# Mutating a nanobody against a cupin domain

The target is a cupin type-2 domain-containing protein from Actinomycetes.

Target sequence: MAGHDPLTLASTLAPFDFQTLAPFNDSAFCFFYGDKLPASDWELHPDTDELLLILRGKVTVEILTDTDSHRIPLTAGQFVIVPKGHWHRHLDVDHVVELFYTPGTTIESTAEDPRTA

Starting nanobody, numbered sequentially along the chain: QVQLVESGGGLVQAGGSLRLSCAASGRTDSIKVMGWFRQAQGKEREFVATIIWVNGKPYYTNSVKGRFTISRDDATNTVYLQMNSLKPEDTAIYYCAATFGNYYRKMRQVSAYGYWGQGTQVTVSS

Backbone model:
Amino acid sequence: MAGHDPLTLASTLAPFDFQTLAPFNDSAFCFFYGDKLPASDWELHPDTDELLLILRGKVTVEILTDTDSHRIPLTAGQFVIVPKGHWHRHLDVDHVVELFYTPGTTIESTAEDPRTA
Amino acid sequence: QVQLVESGGGLVQAGGSLRLSCAASGRTDSIKVMGWFRQAQGKEREFVATIIWVNGKPYYTNSVKGRFTISRDDATNTVYLQMNSLKPEDTAIYYCAATFGNYYRKMRQVSAYGYWGQGTQVTVSS
């Protein structure tokens, strides 16, 4: 067993890069580096919660409930849990290094409001 | 429906240059990302370069940085790949790809793209 050093690994990432860091249960911890990116489209994980941990930079994670929108700004050292079944997207990405764990299936939507599509 | 048509492939000596073009037609106003992938004989299709349409920002795999340049012409819905300092290792079928979604954690993956061209062969002789 070895320790992991995600910030050292992230120093080798190009923008837009994705890396599998380590297996965990039936999935993996992964990294994402984004420099300055426009708003993403929507994702939903029907069966599993998602961990999003910010190691560097900033992002706002928008999470939809049935009736509301919650915009959660995150900076280094902060994380959010996206509950299963909830549409979410990235806003305001600014030189972010993001560790994420997203087991299971991902559903995607390009709709303006994916809850009605 | 989006149709993608690549052109510009061919045979070139190592150190030479080629410029690939990919013209998009159909529902082009829905395209958010376009890019280039390549597939060498016996290998899986791999990411080469991508460009985010709204801001023109390009991204490259490490092995082509400094040698390849992706660019766009928004008026004609065309993406280009300028390939300089070509090496035999760049020999592959090059595919243009497009997607309607911005899903940044997968933009280097084949699975992110729903529309593909038929490919154009690039052969770099030593």

All structures and effects described here are model-based predictions, untested by experiment.

## Trial 1: arginine in place of Tyr104, isoleucine in place of Arg105

Predicted effect on affinity, arginine in place of Tyr104 and isoleucine in place of Arg105 in the binder's CDR3: strongly detrimental. In the starting design, which is the reference, Tyr104 nestles among target Phe16, Phe32 and the loop from Leu37 to Ser40, hydrogen bonding to that loop's backbone. Binder Arg105 forms salt bridges with target Glu43, Glu50 and Glu98.

The variant cannot be placed reliably on the target. Plausibly, it puts a charge in a largely nonpolar site while removing one from an acidic site, though the two effects cannot be separated. Neither mutation is kept.

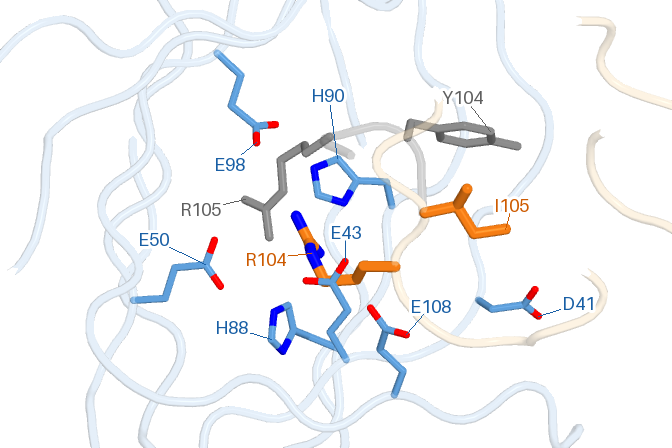
Arginine in place of Tyr104 and isoleucine in place of Arg105, overlaid on the reference pose, with old side chains gray, new ones orange and target residues, including Glu43, Glu50 and Glu98, blue. In every panel, a dashed line is a polar contact in that particular model; some don't hold up in repeat predictions, and the text doesn't count them.

## Trial 2: serine in place of Ile52, glutamine in place of Tyr103

If you put serine in place of Ile52 and glutamine in place of Tyr103 in this binder, predicted binding goes down sharply. Ile52, in CDR2, touches target Phe16 and Pro38. Binder Tyr103 lies against target Asp41, Glu43 and Glu108 and hydrogen bonds to the Ser109 backbone.

No dependable model of the new contacts emerges. Both replacements are smaller and polar, so lost packing surface is a likely cause. The reference stands.

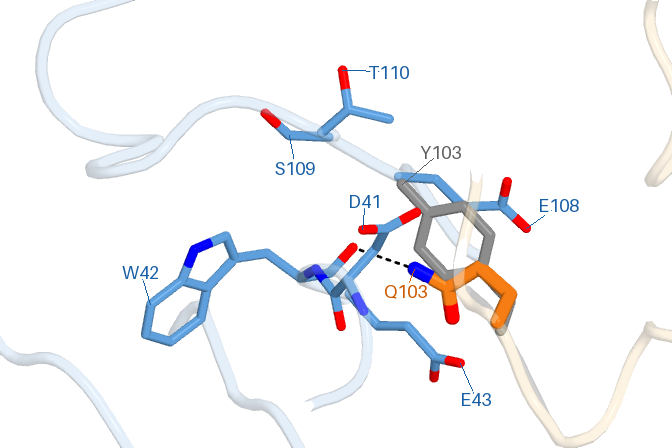
Glutamine in place of Tyr103, near target Asp41, Glu43, Glu108 and Ser109.

## Trial 3: tyrosine in place of both Arg105 and Arg108

It seems that tyrosine in place of both Arg105 and Arg108 in the reference is highly unfavorable to predicted binding. Binder Arg108 normally pairs with target Asp17 and hydrogen bonds to the backbone of Pro15 and Phe16, while binder Arg105 faces the target's glutamate cluster.

The variant's position is uncertain. Tyrosine might suit the target's nearby phenylalanines, but it cannot replace either arginine's salt bridges, which may explain the loss. Both arginines stay.

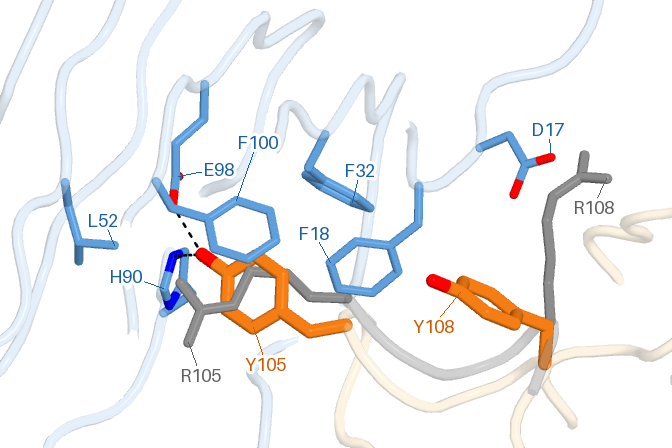
Tyrosine in place of Arg105 and Arg108, with target Asp17, Phe32, Glu98 and Phe100.

## Trial 4: aspartate in place of Lys57, phenylalanine in place of Arg105

Swapping in aspartate in place of Lys57 and phenylalanine in place of Arg105 is expected to leave the nanobody a much weaker binder. Lys57, in CDR2, forms a salt bridge with target Asp35, so aspartate there would face a like charge. Phenylalanine could in principle preserve the contact of binder Arg105 with target Phe32, His90 and Phe100, but offers the glutamates no countercharge.

Without a trustworthy bound structure, both explanations remain inferences. The pair is dropped.

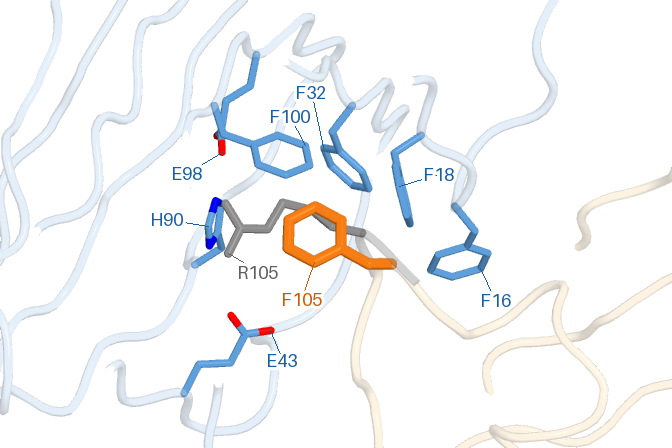
Phenylalanine in place of Arg105, among target Phe32, Glu43, His90, Glu98 and Phe100.

## Trial 5: tryptophan in place of Tyr59, methionine in place of Tyr104

Computed effect on affinity, tryptophan in place of binder Tyr59 and methionine in place of Tyr104: strongly detrimental. Tyr59, in CDR2, rests against target Pro15, Phe16 and Asp35 and hydrogen bonds to Asp35.

The new arrangement is unresolved. Tryptophan is bulkier and carries its hydrogen bond donor elsewhere, while methionine lacks the ring and hydroxyl that Tyr104 presents to the target loop. Either could be responsible, and both tyrosines are retained.

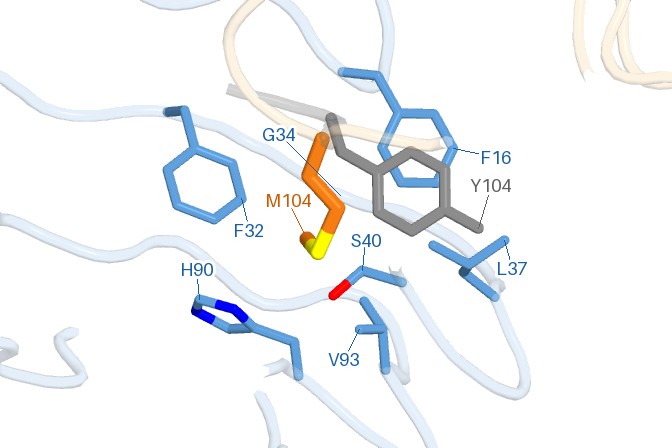
Methionine in place of Tyr104, with target Phe16, Phe32, Leu37 and Ser40.

## Trial 6: glutamate in place of Tyr59

If you put glutamate in place of Tyr59 in this binder, modelled binding falls steeply. The model settles on no clear placement, but the chemistry suggests a reason. The ring that covers target Pro15 and Phe16 is gone, and a negative charge replaces the hydrogen bond donor beside target Asp35. The reference is unchanged.

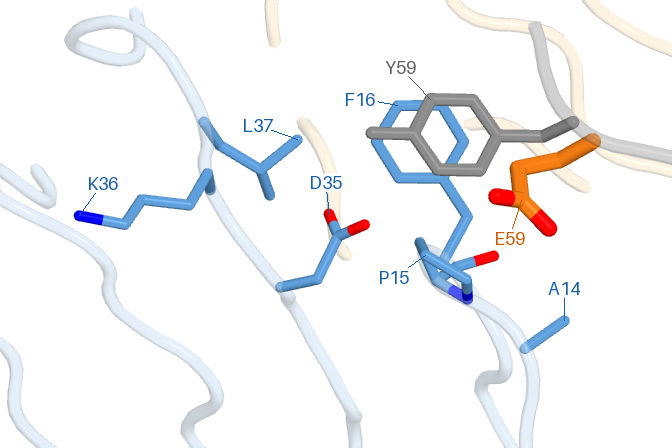
Glutamate in place of Tyr59, beside target Pro15, Phe16 and Asp35.

## Trial 7: methionine in place of Tyr59

Methionine in place of Tyr59 in the reference seems unfavorable to predicted binding. Met59 still touches target Phe16 and now reaches Asp17, but gives up Pro15 and Asp35, including the hydrogen bond. Its neighbors adjust: binder Lys57 gains contact with target Phe16 as binder Tyr104 loses it, and binder Arg108 leans on target Phe18 instead of Asp17.

The penalty is milder than with glutamate, suggesting that a nonpolar chain does part of the ring's job. Tyr59 stays.

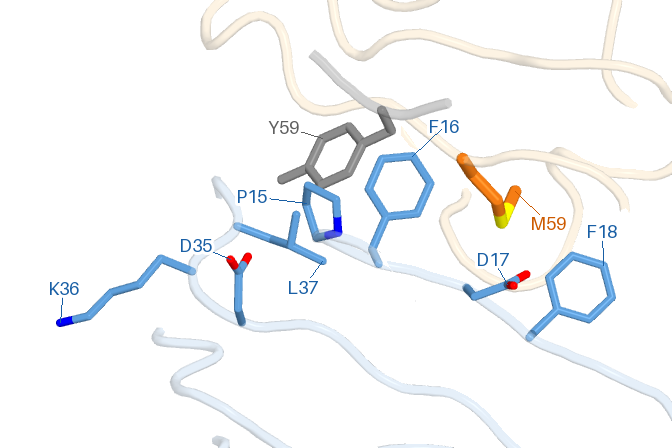
Methionine in place of Tyr59, with target Pro15, Phe16, Asp17 and Asp35.

## Trial 8: alanine in place of Tyr103

Swapping in alanine in place of Tyr103 is predicted to leave the nanobody a weaker binder. The variant's contacts cannot be assigned with confidence. A methyl group is probably too small to cover target Asp41, Glu43 and Glu108, and it cannot hydrogen bond to the Ser109 backbone. This trial does not tell the value of the ring from that of its hydroxyl. The mutation is discarded.

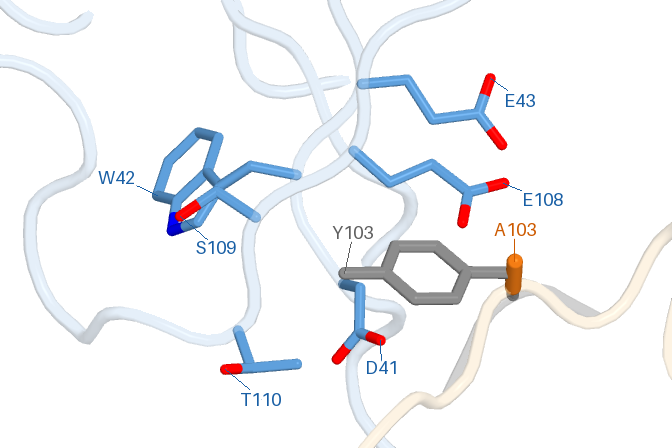
Alanine in place of Tyr103, facing target Asp41, Glu43, Glu108 and Ser109.

## Trial 9: glutamate in place of Arg108

Expected effect on affinity, glutamate in place of binder Arg108: detrimental. Arginine offers a positive charge to target Asp17 and hydrogen bond donors to the backbone of Pro15 and Phe16. A glutamate side chain offers neither and may be repelled by Asp17, although the complex is too uncertain to show this. The reference keeps Arg108.

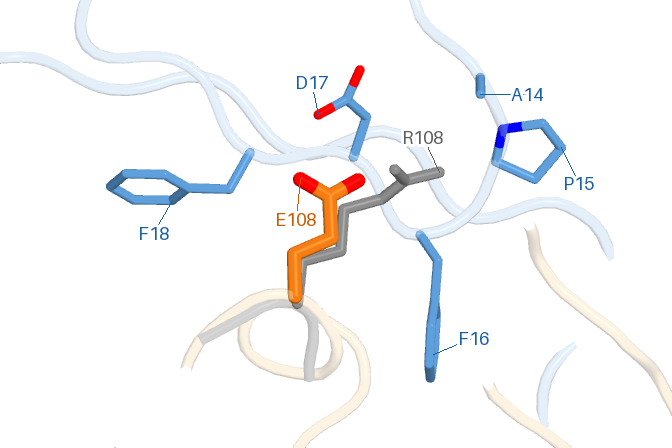
Glutamate in place of Arg108, overlaid on the reference pose near target Pro15, Phe16 and Asp17.

## Trial 10: aspartate in place of Asn102, isoleucine in place of Arg108

If you give this binder aspartate in place of Asn102 and isoleucine in place of Arg108, predicted binding goes down greatly. Asn102 uses its backbone to hydrogen bond with target Asp41. Aspartate could keep those bonds, but would bring a negative charge close to that acidic residue. Isoleucine, meanwhile, cannot reproduce the polar contacts of binder Arg108.

With no reliable geometry, the loss cannot be apportioned. Neither mutation goes forward.

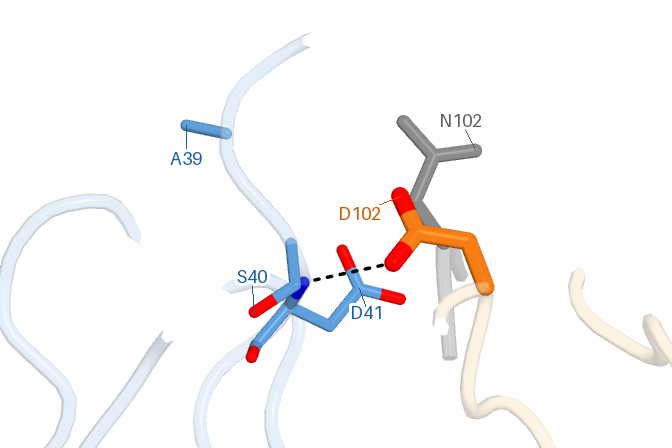
Aspartate in place of Asn102, beside target Ala39, Ser40 and Asp41.

## Trial 11: proline in place of Arg105, glutamine in place of Lys106

It seems that proline in place of Arg105 with glutamine in place of Lys106 is very unfavorable to the reference's computed binding. Binder Lys106 forms a salt bridge with target Glu108, so both mutations remove positive charges facing target glutamates. Proline may also distort the CDR3 backbone. How the variant would sit on the target is unclear, and the reference is retained.

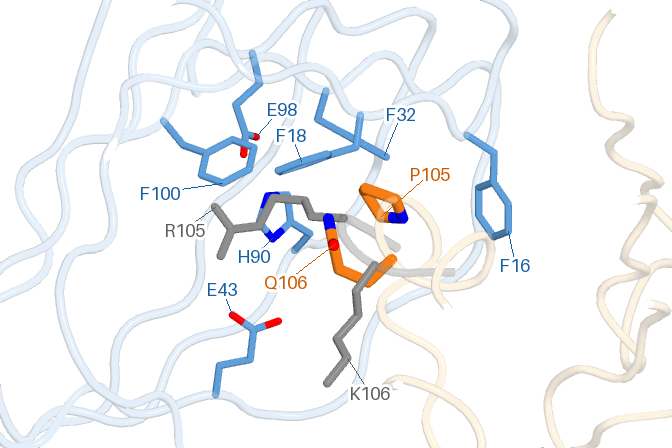
Proline in place of Arg105 and glutamine in place of Lys106, overlaid on the reference pose with target Phe32, Glu43, Glu98 and Phe100.

## Trial 12: phenylalanine in place of Tyr103, glycine in place of Ala112

Swapping in phenylalanine in place of Tyr103 and glycine in place of Ala112 is predicted to leave the nanobody a much stronger binder. Phe103 stays against target Asp41 and Glu108, exchanges Glu43 for Thr110, and lacks the hydrogen bond to Ser109. Binder position 112, also in CDR3, has no persistent target contact before or after. Binder Arg105 loses its contact with target Phe32 and its salbridge with Glu43.

These contacts do not readily explain so large a gain. Phenylalanine may avoid the cost of burying a hydroxyl, or glycine may let the loop settle differently, but neither is tested alone. Both are carried forward in the new reference.

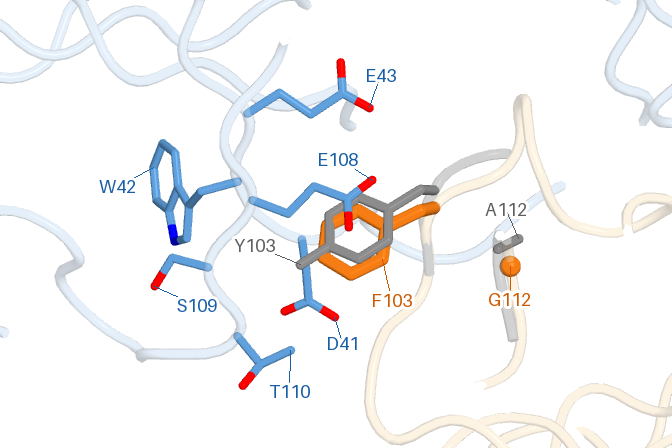
Phenylalanine in place of Tyr103 and glycine in place of Ala112, with target Asp41, Glu43, Glu108 and Thr110.

## Trial 13: alanine in place of Phe103

Predicted effect on affinity, alanine in place of binder Phe103: strongly detrimental. The ring's contacts with target Asp41, Glu108 and Thr110 give way to just a hydrogen bond from the Ala103 backbone to Asp41, and the nanobody shifts. Salt bridges break between binder Lys32 and target Asp41 and between binder Arg105 and target Glu98. Binder Asn102 leaves target Ser40, while binder Ile52 gains contact with target Phe16.

Together with trial 8, this suggests that a ring here helps seat the wider interface. Phe103 stays.

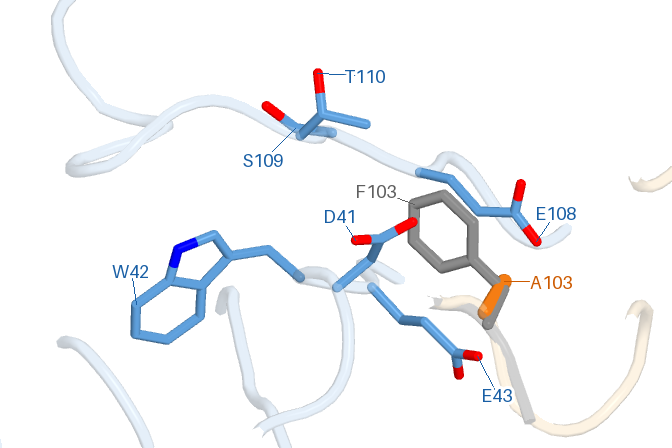
Alanine in place of Phe103, near target Asp41, Glu108 and Thr110.

## Trial 14: valine in place of Met107

If you put valine in place of Met107 in the binder's CDR3, computed binding drops sharply. Both side chains touch target Phe16, so the contacts do not account for the result. Short, branched valine may fit that ring less well than long, flexible methionine. The reference keeps Met107.

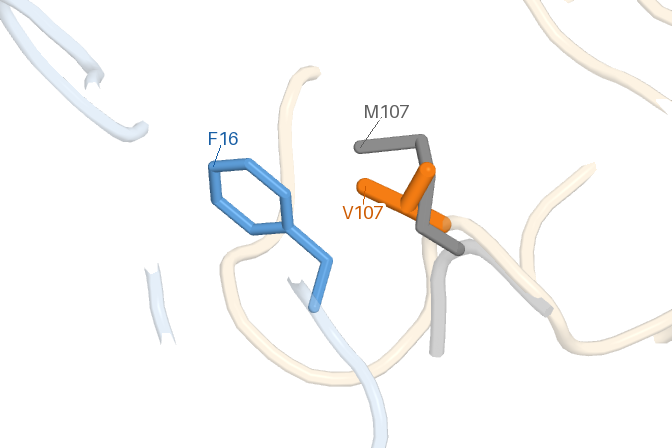
Valine in place of Met107, next to target Phe16.

## Trial 15: glutamate in place of Arg105, asparagine in place of Arg108

Glutamate in place of Arg105 and asparagine in place of Arg108, introduced into the reference, appear highly unfavorable to modelled binding. In this reference, Arg105 pairs with target Glu50 and Glu98, hydrogen bonds to Thr102 and lies along Phe18 and Phe100. Binder Glu105 instead sits near the like charges of target Glu43 and Glu108.

Binder Arg108 rests on target Phe16 and pairs with Asp17, whereas asparagine only grazes them. Repulsion and lost reach probably both contribute, and neither mutation is kept.

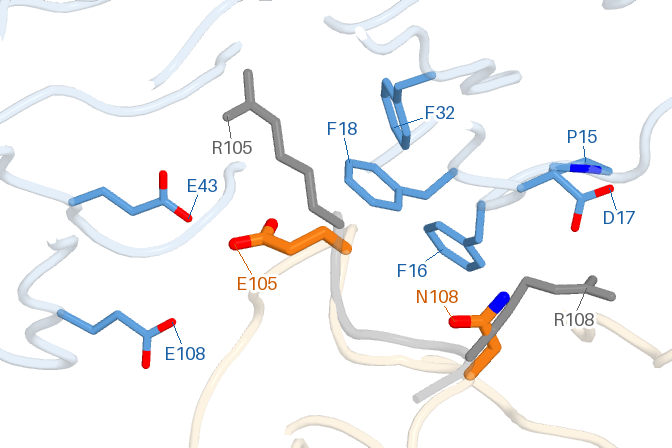
Glutamate in place of Arg105 and asparagine in place of Arg108, with target Phe16, Asp17, Glu43 and Glu108.

## Trial 16: leucine in place of Asn102

Swapping in leucine in place of Asn102 is expected to leave the nanobody a stronger binder. Leu102 preserves the backbone hydrogen bonds to target Asp41. It gives up asparagine's contact with target Ser40 and hydrogen bond to the Ala39 backbone, and settles against Pro38, whose nonpolar ring plausibly suits leucine.

Elsewhere, binder Lys32 and Ile52 gain close contact with target Asp41 and Phe16, respectively. Binder Tyr104 trades its packing against target Pro38 for a hydrogen bond to the Ser40 backbone, and binder Arg108 loses its salt bridge with target Asp17. The variant becomes the reference.

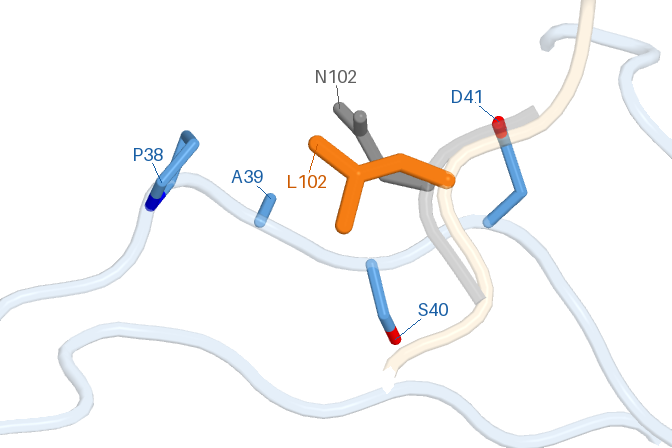
Leucine in place of Asn102, alongside target Pro38, Ala39, Ser40 and Asp41.

## The resulting design and the target's preferences

The best design carries leucine in place of Asn102, phenylalanine in place of Tyr103 and glycine in place of Ala112. Its predicted binding is far better than that of the starting nanobody, and its interface is modelled with confidence.

Final sequence: QVQLVESGGGLVQAGGSLRLSCAASGRTDSIKVMGWFRQAQGKEREFVATIIWVNGKPYYTNSVKGRFTISRDDATNTVYLQMNSLKPEDTAIYYCAATFGLFYRKMRQVSGYGYWGQGTQVTVSS

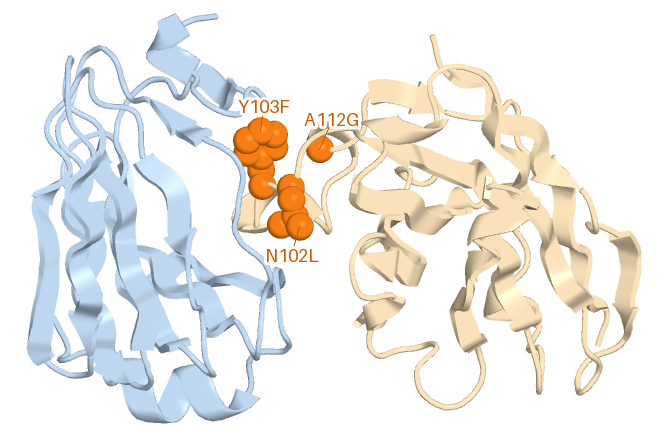
The whole final complex, with the target pale blue, the binder pale orange and the mutated positions Leu102, Phe103 and Gly112 as orange spheres.

The predictions favor a binder whose CDR3 carries most of the interface. Position 102 does well with leucine against target Pro38 while its backbone holds Asp41. Binder position 103 appears to need an aromatic ring over target Asp41, Glu108 and Thr110, with the hydroxyl dispensable, at least alongside binder Gly112. Around target Phe16, single mutations support keeping binder Tyr59, which also hydrogen bonds to target Asp35, and the long side chain of binder Met107. Binder Tyr104 and Ile52 join this nonpolar cluster, though they are only ever mutated in pairs.

The predictions also favor positive charge facing the target's acidic residues. In the final model, binder Lys32, Lys57, Arg105 and Lys106 pair with target Asp41, Asp35, Glu50 and Glu108, respectively, and binder Arg108 lies against target Phe16 and Asp17. Individual salt bridges can disappear in an improved design, yet every variant lacking binder Arg105 fares far worse, always with a second mutation present. In the binder, the predictions argue against acidic side chains near the target's carboxylates, against shortening the residues at 103 and 107, and against giving up the aromatic rings around target Phe16.